Scientist: The target is a bacterial ferritin/DPS domain-containing protein. Its site is an exposed loop and the helices beside it.

Target sequence: MPGTPTLTVLNRIFAREKVSFLQYLKDAWVWTDPPGRAVWKEISRMIDEEQKMLRRLADLILRRKGVLASAVFDERFTESHFLSLAHLLPRLVNYQRWLIQELEKDLTQLDDPEARQLVEEILQMKRRHLQALEELRRRYAAKATTAAVQS

Starting minibinder, 88 residues: GKEIEIKAYKDKDKGYIHLEINGTSFIMTEEVFKELVSKASDIDMLVELILYQGGLSPEEAKKMLEKYKKSGKKPSKSLDEIIKDILN

Here is the predicted structure of the unmutated complex.
Amino acid sequence: MPGTPTLTVLNRIFAREKVSFLQYLKDAWVWTDPPGRAVWKEISRMIDEEQKMLRRLADLILRRKGVLASAVFDERFTESHFLSLAHLLPRLVNYQRWLIQELEKDLTQLDDPEARQLVEEILQMKRRHLQALEELRRRYAAKATTAAVQS
Amino acid sequence: GKEIEIKAYKDKDKGYIHLEINGTSFIMTEEVFKELVSKASDIDMLVELILYQGGLSPEEAKKMLEKYKKSGKKPSKSLDEIIKDILN
Repeated sequence: MPGTPTLTVLNRIFAREKVSFLQYLKDAWVWTDPPGRAVWKEISRMIDEEQKMLRRLADLILRRKGVLASAVFDERFTESHFLSLAHLLPRLVNYQRWLIQELEKDLTQLDDPEARQLVEEILQMKRRHLQALEELRRRYAAKATTAAVQS
Repeated sequence: GKEIEIKAYKDKDKGYIHLEINGTSFIMTEEVFKELVSKASDIDMLVELILYQGGLSPEEAKKMLEKYKKSGKKPSKSLDEIIKDILN
């Protein structure tokens, strides 16, 4: 959008990323059986990578004389505690796709070269995480009810 | 009514200024904080400047400040008290 300040775009990205679904799960992971522990290994790595990028984004905002503001998690993330892994993982995939779409829109509004470069790196990370989430979804998909051929 | 909770401190690691206003946390450099304080005549104006520097448009910042003021709450700290908390 013409006239959108760089700080407005960067703060929008920071708020959205700070309270992402993956960031919520950092302290809310409840799937402790062997499949859950295996998935957690991948999820925690993604969370750590997100936090490194969040620190870089915060530093950029502060160097541009911005102010960081806190954000709140989407209340609906708490519903994840009632899901099996098979139902959680599609929701993570869908949320990740939405984050990528929003970042692509944000990138069109940035003309600051350093901001564009950082957002492009964040976007690349989100795409790598999407691929990993899609593989986890496929691996732990809910089994279709087998229609027994009785005849 | 109820007081609006205002907490202020400077962190030990990078010297960033942390303000918590009515449950919302704000972080800025000391340079930015001093600049905003020098421009503000009172706490309401300081809040508006912080919101603007946080990326809100002037219209959005004013709307947010007006919601804050319509709550009927008063700041728990004056501008001078916040400055004192930051400067030790």

How do they meet?

Colleague: A binder strand pairs with the target loop, its Ser25 and Ile27 making backbone hydrogen bonds to target Ser70 and Leu68. All structures and binding changes here come from computed predictions for each variant, not from measurements.

Scientist: The first trial is T29V+E31D+Q53K. Binder Thr29 grazes target Leu62, Glu31 has no steady partner, and Gln53 engages target Lys65, Gly66 and Val67. What happens?

Colleague: It is expected to make little difference, so the starting design stays. Binder Lys53 keeps target Val67 and gains a backbone bond to Asn11, perhaps offsetting the contacts it loses.

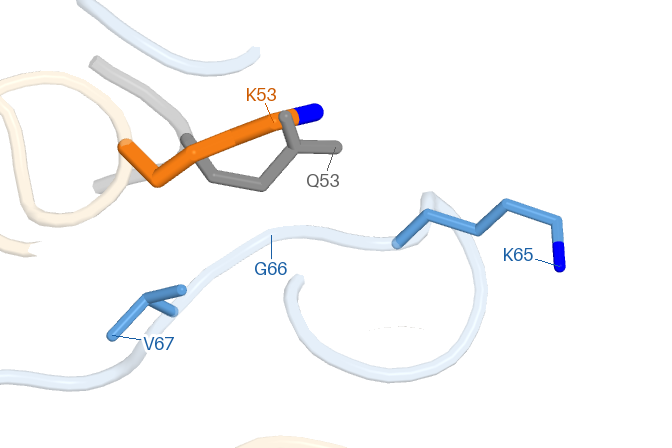
Q53K beside target Lys65, Gly66 and Val67, with the old side chain gray, the new one orange and the target blue. Throughout, dashed lines are the polar contacts of just the one model drawn; the text goes by what most predictions agree on, which may be fewer bonds.

Scientist: And F26M+V32A+G55P? Binder Phe26 rests on target Val67 and Ala69, Val32 on target Lys65, and Gly55 bonds to target Thr8.

Colleague: This is expected to hurt badly. No reliable bound arrangement emerges, so contacts cannot explain it, though weaker packing or a stiffened loop might.

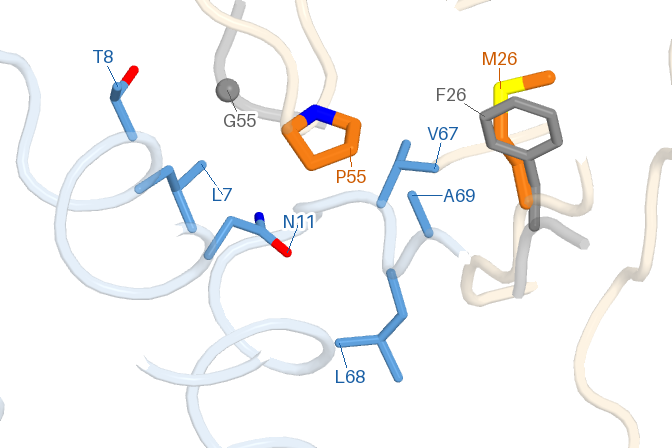
F26M and G55P near target Thr8, Val67 and Ala69.

Scientist: What about F26W+I27F+M28Q? These binder strand residues lie against target Val67, Leu68 and Ala69.

Colleague: It is also expected to hurt greatly, and the binder's placement is uncertain. Larger rings and a polar glutamine may fit this small hydrophobic patch poorly.

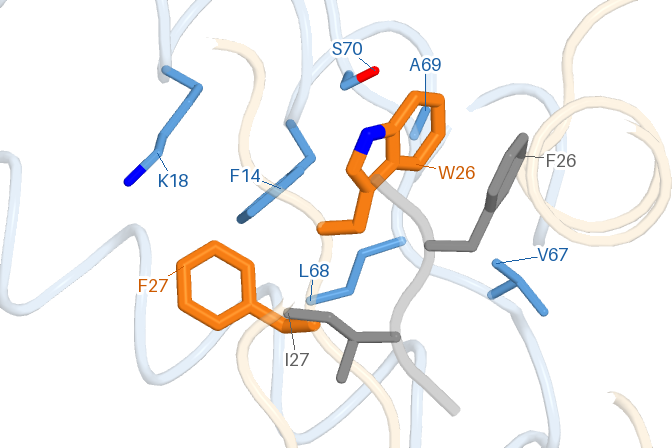
I27F and F26W near target Phe14 and Val67 through Ser70.

Scientist: Next is M45E+K84D+D85E, at binder helix positions without steady target contact.

Colleague: That is expected to help, and it becomes the best design so far. The new residues make no steady contact either, and binder Gln53 loses target Gly66 and its backbone bond to Val67. The contacts don't explain the gain; added negative charge might contribute.

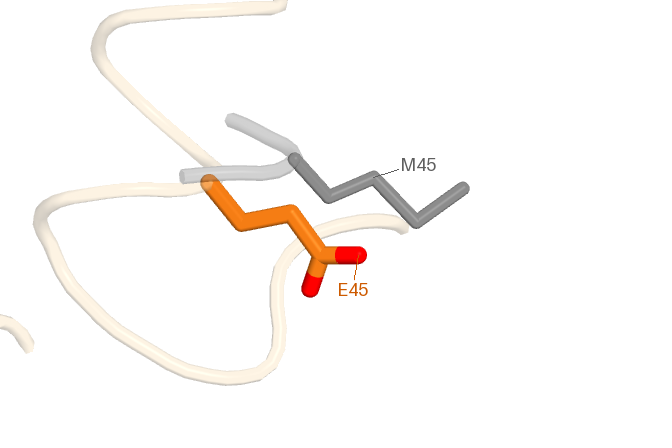
M45E, with no target residue close enough to draw.

Scientist: On that background, Y52E+G55A? Binder Tyr52 has no steady partner, and Gly55 now shares a backbone bond with target Val67.

Colleague: The pair is expected to help, and both changes carry forward. Binder Ala55 nestles against target Val67, Leu68 and Ala69, while Glu52 stays off the interface. The added methyl plausibly fills a small hydrophobic space, though this trial cannot separate the two changes.

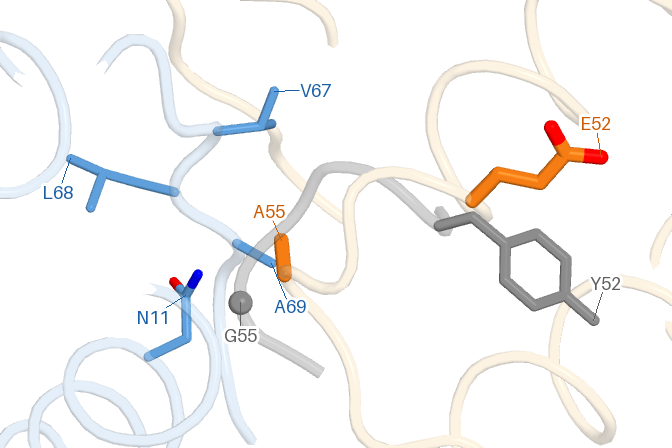
G55A and Y52E with target Asn11, Val67, Leu68 and Ala69.

Scientist: How about Y16E+F26L+A55K? Binder Tyr16 leans on target Leu62, while Phe26 and Ala55 share the target loop.

Colleague: It is expected to hurt severely. The binder shifts, and its Lys55 trades loop packing for a backbone bond to target Asn11. Binder Glu16 forms a salt bridge with target Arg55 but also nears Asp59, so repulsion may compound the lost packing.

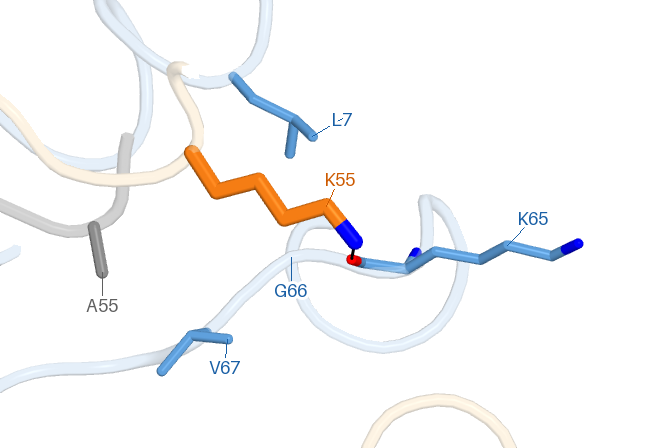
A55K near target Leu7, Lys65 and Val67, with the old binder laid onto the new pose.

Scientist: And T24E+S25Q+F26A? Binder Thr24 grazes target Ser70, Ser25 bonds to it, and Phe26 covers target Val67 and Ala69.

Colleague: Together they are expected to hurt a great deal. Binder Glu24 and Gln25 both bond to target Ser70, but Ala26 hardly reaches the loop and Ala55 loses most of its packing. The ring may support that whole cluster.

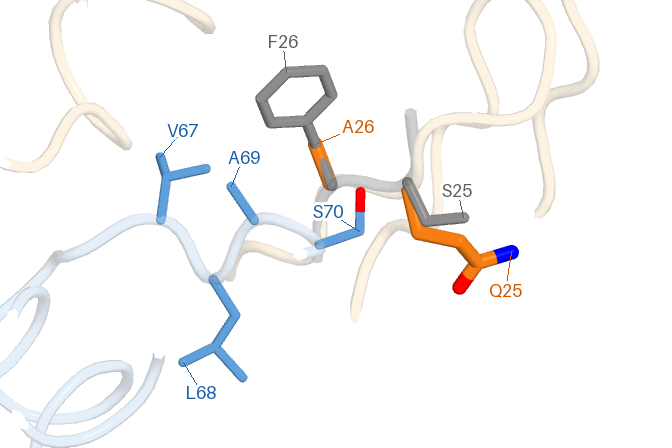
S25Q and F26A beside target Val67 through Ser70.

Scientist: What of S25I+G54I+A55F? Binder Ser25 pairs with target Ser70, Gly54 brushes target Asn11, and Ala55 sits on the target loop.

Colleague: This trial is expected to hurt sharply. The strand bonds survive and binder Ile54 meets target Asn11 and Val67, but Phe55 leaves the loop for a backbone bond to target Thr8. Its ring is probably too large for alanine's place.

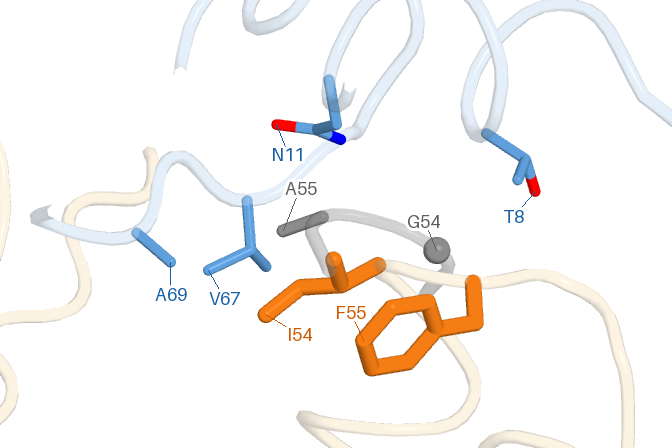
A55F and G54I near target Thr8, Asn11 and Val67, with the old binder laid onto the new pose.

Scientist: Then T29W+E31D+A55W? Besides Ala55, this changes binder Thr29, now against target Leu62, and Glu31, now salt-bridged to target Lys65.

Colleague: Those are expected to hurt badly. Binder Asp31 keeps the bridge and Trp29 reaches target Leu62 and Lys65, but Trp55 holds only target Val67. Binder Val32 and Gln53 also lose their packing, suggesting that the bulky rings disturb their neighbors.

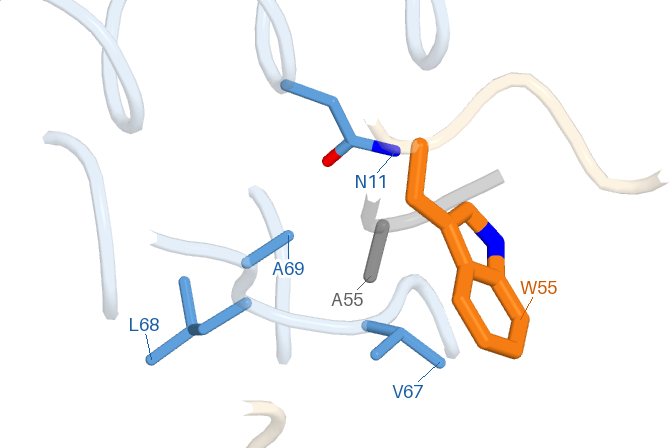
A55W beside target Asn11 and Val67 through Ala69.

Scientist: And G23A+E31P+A55V? Binder Gly23 skims target Ser70, Glu31 makes that bridge, and Ala55 meets the target loop.

Colleague: The combination is expected to hurt. Binder Pro31 loses the bridge, and Val55 touches target Val67 and Ala69 but misses Leu68. Valine's branching or a proline in the helix could be responsible.

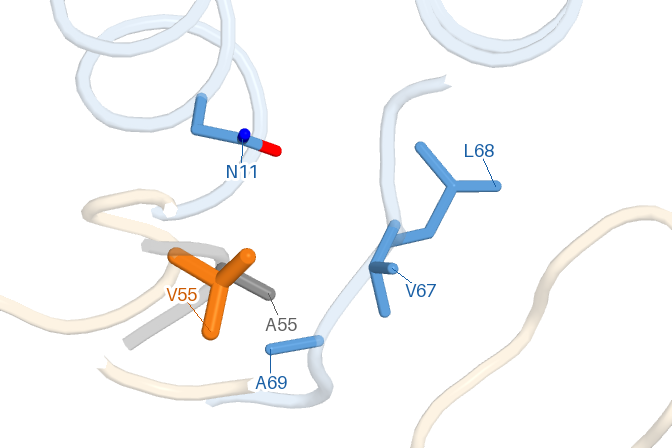
A55V beside target Val67, Leu68 and Ala69.

Scientist: What about M28I+E31A+L56K? These binder positions contact target Val67, Lys65 and Ala69, respectively.

Colleague: It is expected to hurt greatly, leaving no dependable placement to inspect. Reshaping one hydrophobic contact and putting a charge at another may disrupt the patch.

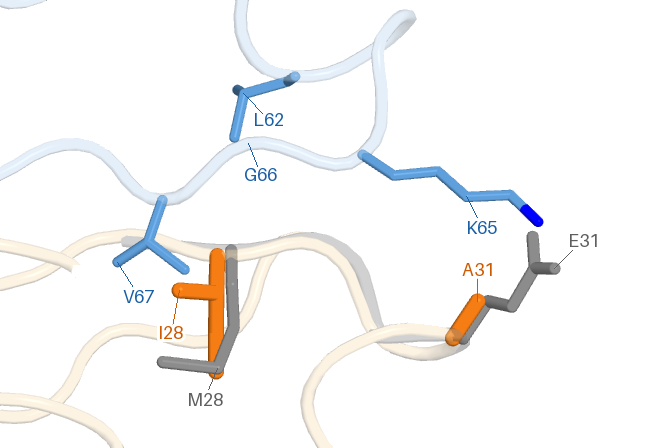
M28I and E31A near target Leu62, Lys65 and Val67, with the variant laid onto the earlier pose.

Scientist: Next, F26H+A55G. Both old binder residues touch target Val67 and Ala69.

Colleague: These are expected to hurt. Binder His26 keeps only target Val67, and Gly55 bonds to target Thr8 instead. Binder Gln53 regains hydrogen bonds, apparently too little to replace the hydrophobic cover.

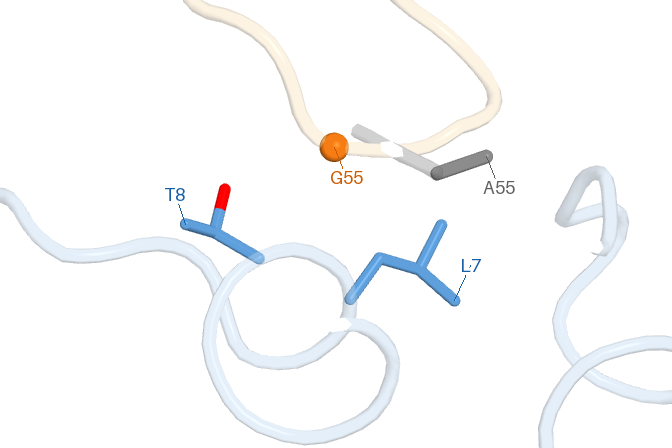
A55G near target Leu7 and Thr8, with the old binder laid onto the new pose.

Scientist: And Y16I+L51G+E52F? Of these binder residues, only Tyr16 has a steady partner, target Leu62.

Colleague: That set is expected to hurt too. Binder Ile16 scarcely reaches target Leu62, and Ala55 and Leu56 lose target Ala69. The shorter side chain may matter, or glycine may loosen the helix leading into the binder's loop.

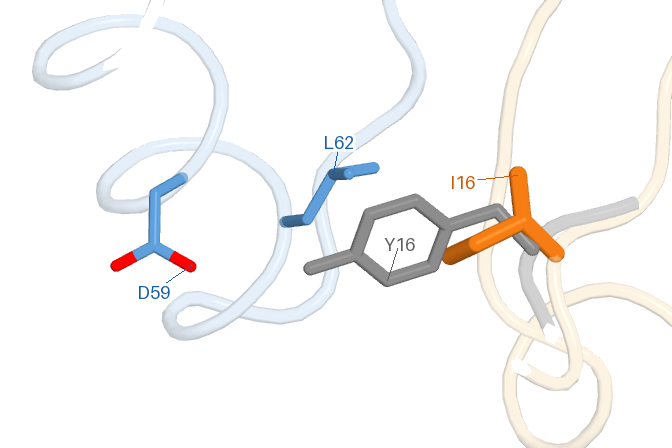
Y16I beside target Asp59 and Leu62.

Scientist: How does E5D+A55G+G72D fare? Only binder Ala55 touches the target, along its loop.

Colleague: It is expected to hurt. The binder shifts, its Gly55 bonds to target Thr8, and its Leu56 leaves target Ala69. The two aspartates make no steady contact, which points toward the missing methyl.

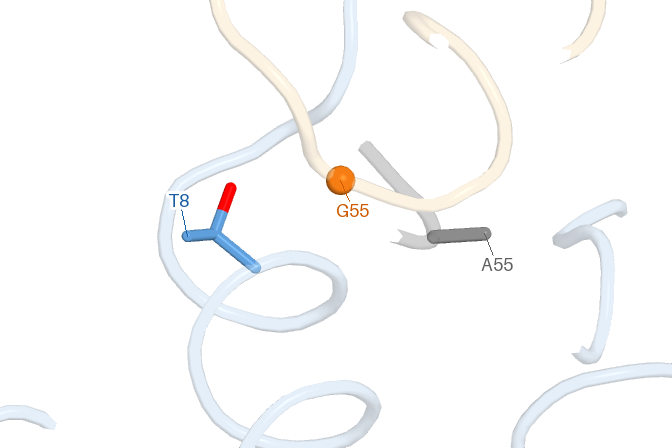
A55G near target Thr8, with the old binder laid onto the new pose.

Scientist: And S25D+A55G, changing the binder's partner for target Ser70 along with that alanine?

Colleague: Again, the changes are expected to hurt. Binder Asp25 keeps the backbone bonds, while Gly55 only brushes target Asn11 and Val67. Lost packing seems the likelier cause.

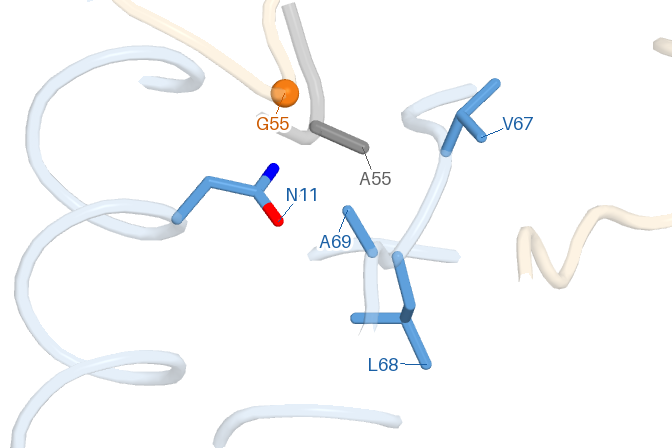
A55G beside target Asn11 and Val67 through Ala69.

Scientist: What about Y16V+A55S, where the old residues rest on target Leu62 and the target loop?

Colleague: This pair is expected to hurt. Binder Val16 just grazes target Leu62, and Ser55 just grazes target Asn11. Valine may be too short, and serine too polar for the patch.

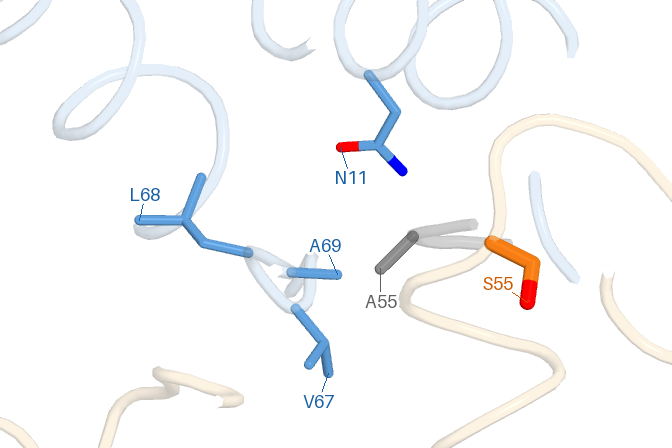
A55S beside target Asn11 and Val67 through Ala69.

Scientist: Then S25P+A55G+S76K? Binder Ser25 bonds to target Ser70, Ala55 lies on the target loop, and Ser76 has no steady partner.

Colleague: Here the changes are expected to hurt severely. Binder Pro25 still pairs with target Ser70 but loses a hydrogen bond, plausibly because proline lacks a backbone NH. Binder Gly55 again gives up the loop packing.

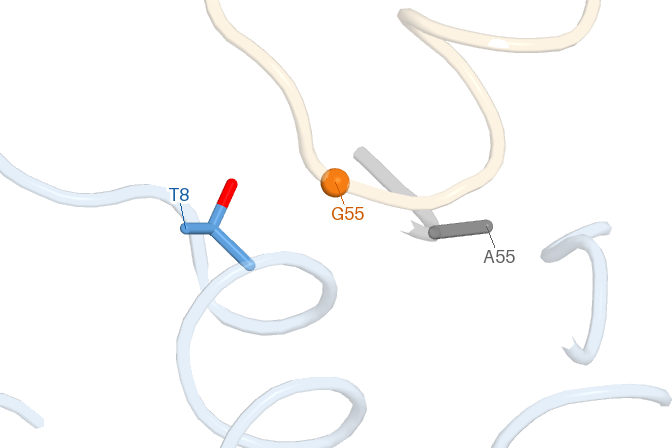
A55G near target Thr8, with the old binder laid onto the new pose.

Scientist: And E31A+L56I? Binder Glu31 bridges to target Lys65, and Leu56 touches target Ala69.

Colleague: Predicted binding is about unchanged, so the best design so far stays. The bridge disappears and binder Ala55 loses target Val67 and Ala69, but Ile56 meets target Asn11 and Arg12. That and new hydrogen bonds from binder Gln53 and Ala55 may compensate.

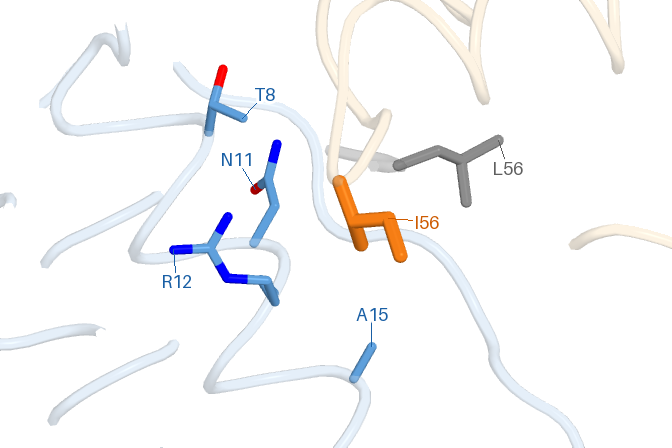
L56I near target Asn11 and Arg12, with the old binder laid onto the new pose.

Scientist: What of Q53N+G54A+A55G? Binder Gln53 rests on target Val67, Gly54 skims target Asn11, and Ala55 covers the target loop.

Colleague: It is expected to hurt. Binder Asn53 and Ala54 both touch target Val67 and make backbone bonds, but Gly55 and Leu56 lose their loop packing, which probably outweighs those gains.

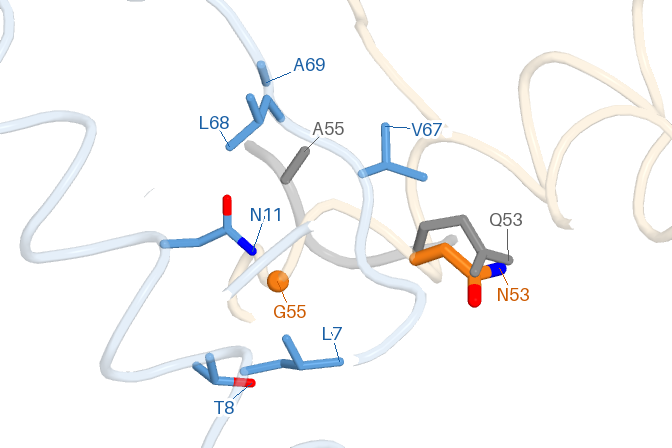
A55G and Q53N near target Thr8, Asn11 and Val67.

Scientist: Which design is best overall?

Colleague: The one carrying M45E+Y52E+G55A+K84D+D85E, changes expected to help greatly relative to the start, with a confidently predicted interface. Its sequence is: GKEIEIKAYKDKDKGYIHLEINGTSFIMTEEVFKELVSKASDIDELVELILEQGALSPEEAKKMLEKYKKSGKKPSKSLDEIIDEILN

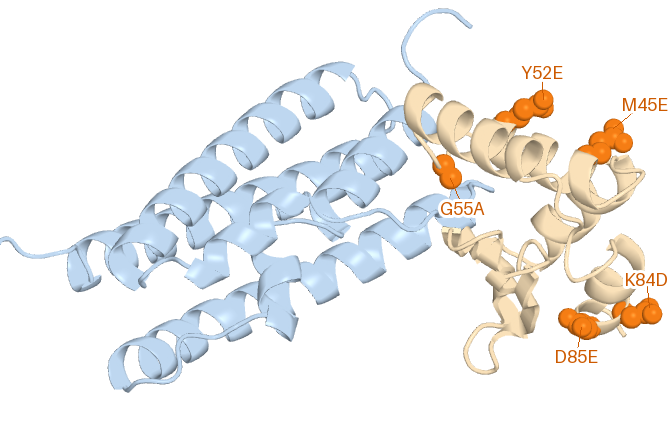
The final complex, with the target pale blue, the binder pale orange and the changed side chains as orange spheres.

Scientist: So what does this target want from a binder?

Colleague: The predictions favor backbone pairing from binder positions 25 and 27 to target Ser70 and Leu68, with hydrophobic cover for target Val67 and Ala69 from binder Phe26, Met28 and Leu56. At binder position 55 they favor alanine: every variant replacing it with something smaller, larger or more polar fares worse, although always alongside other changes. Binder Tyr16 reaches target Leu62 better than isoleucine or valine, whereas the salt bridge to target Lys65 appears replaceable. The acidic changes away from the interface are favored in combination, for unclear reasons. The predictions argue against proline in the pairing strand, replacing binder Phe26, and crowding the target loop with bulky or charged side chains.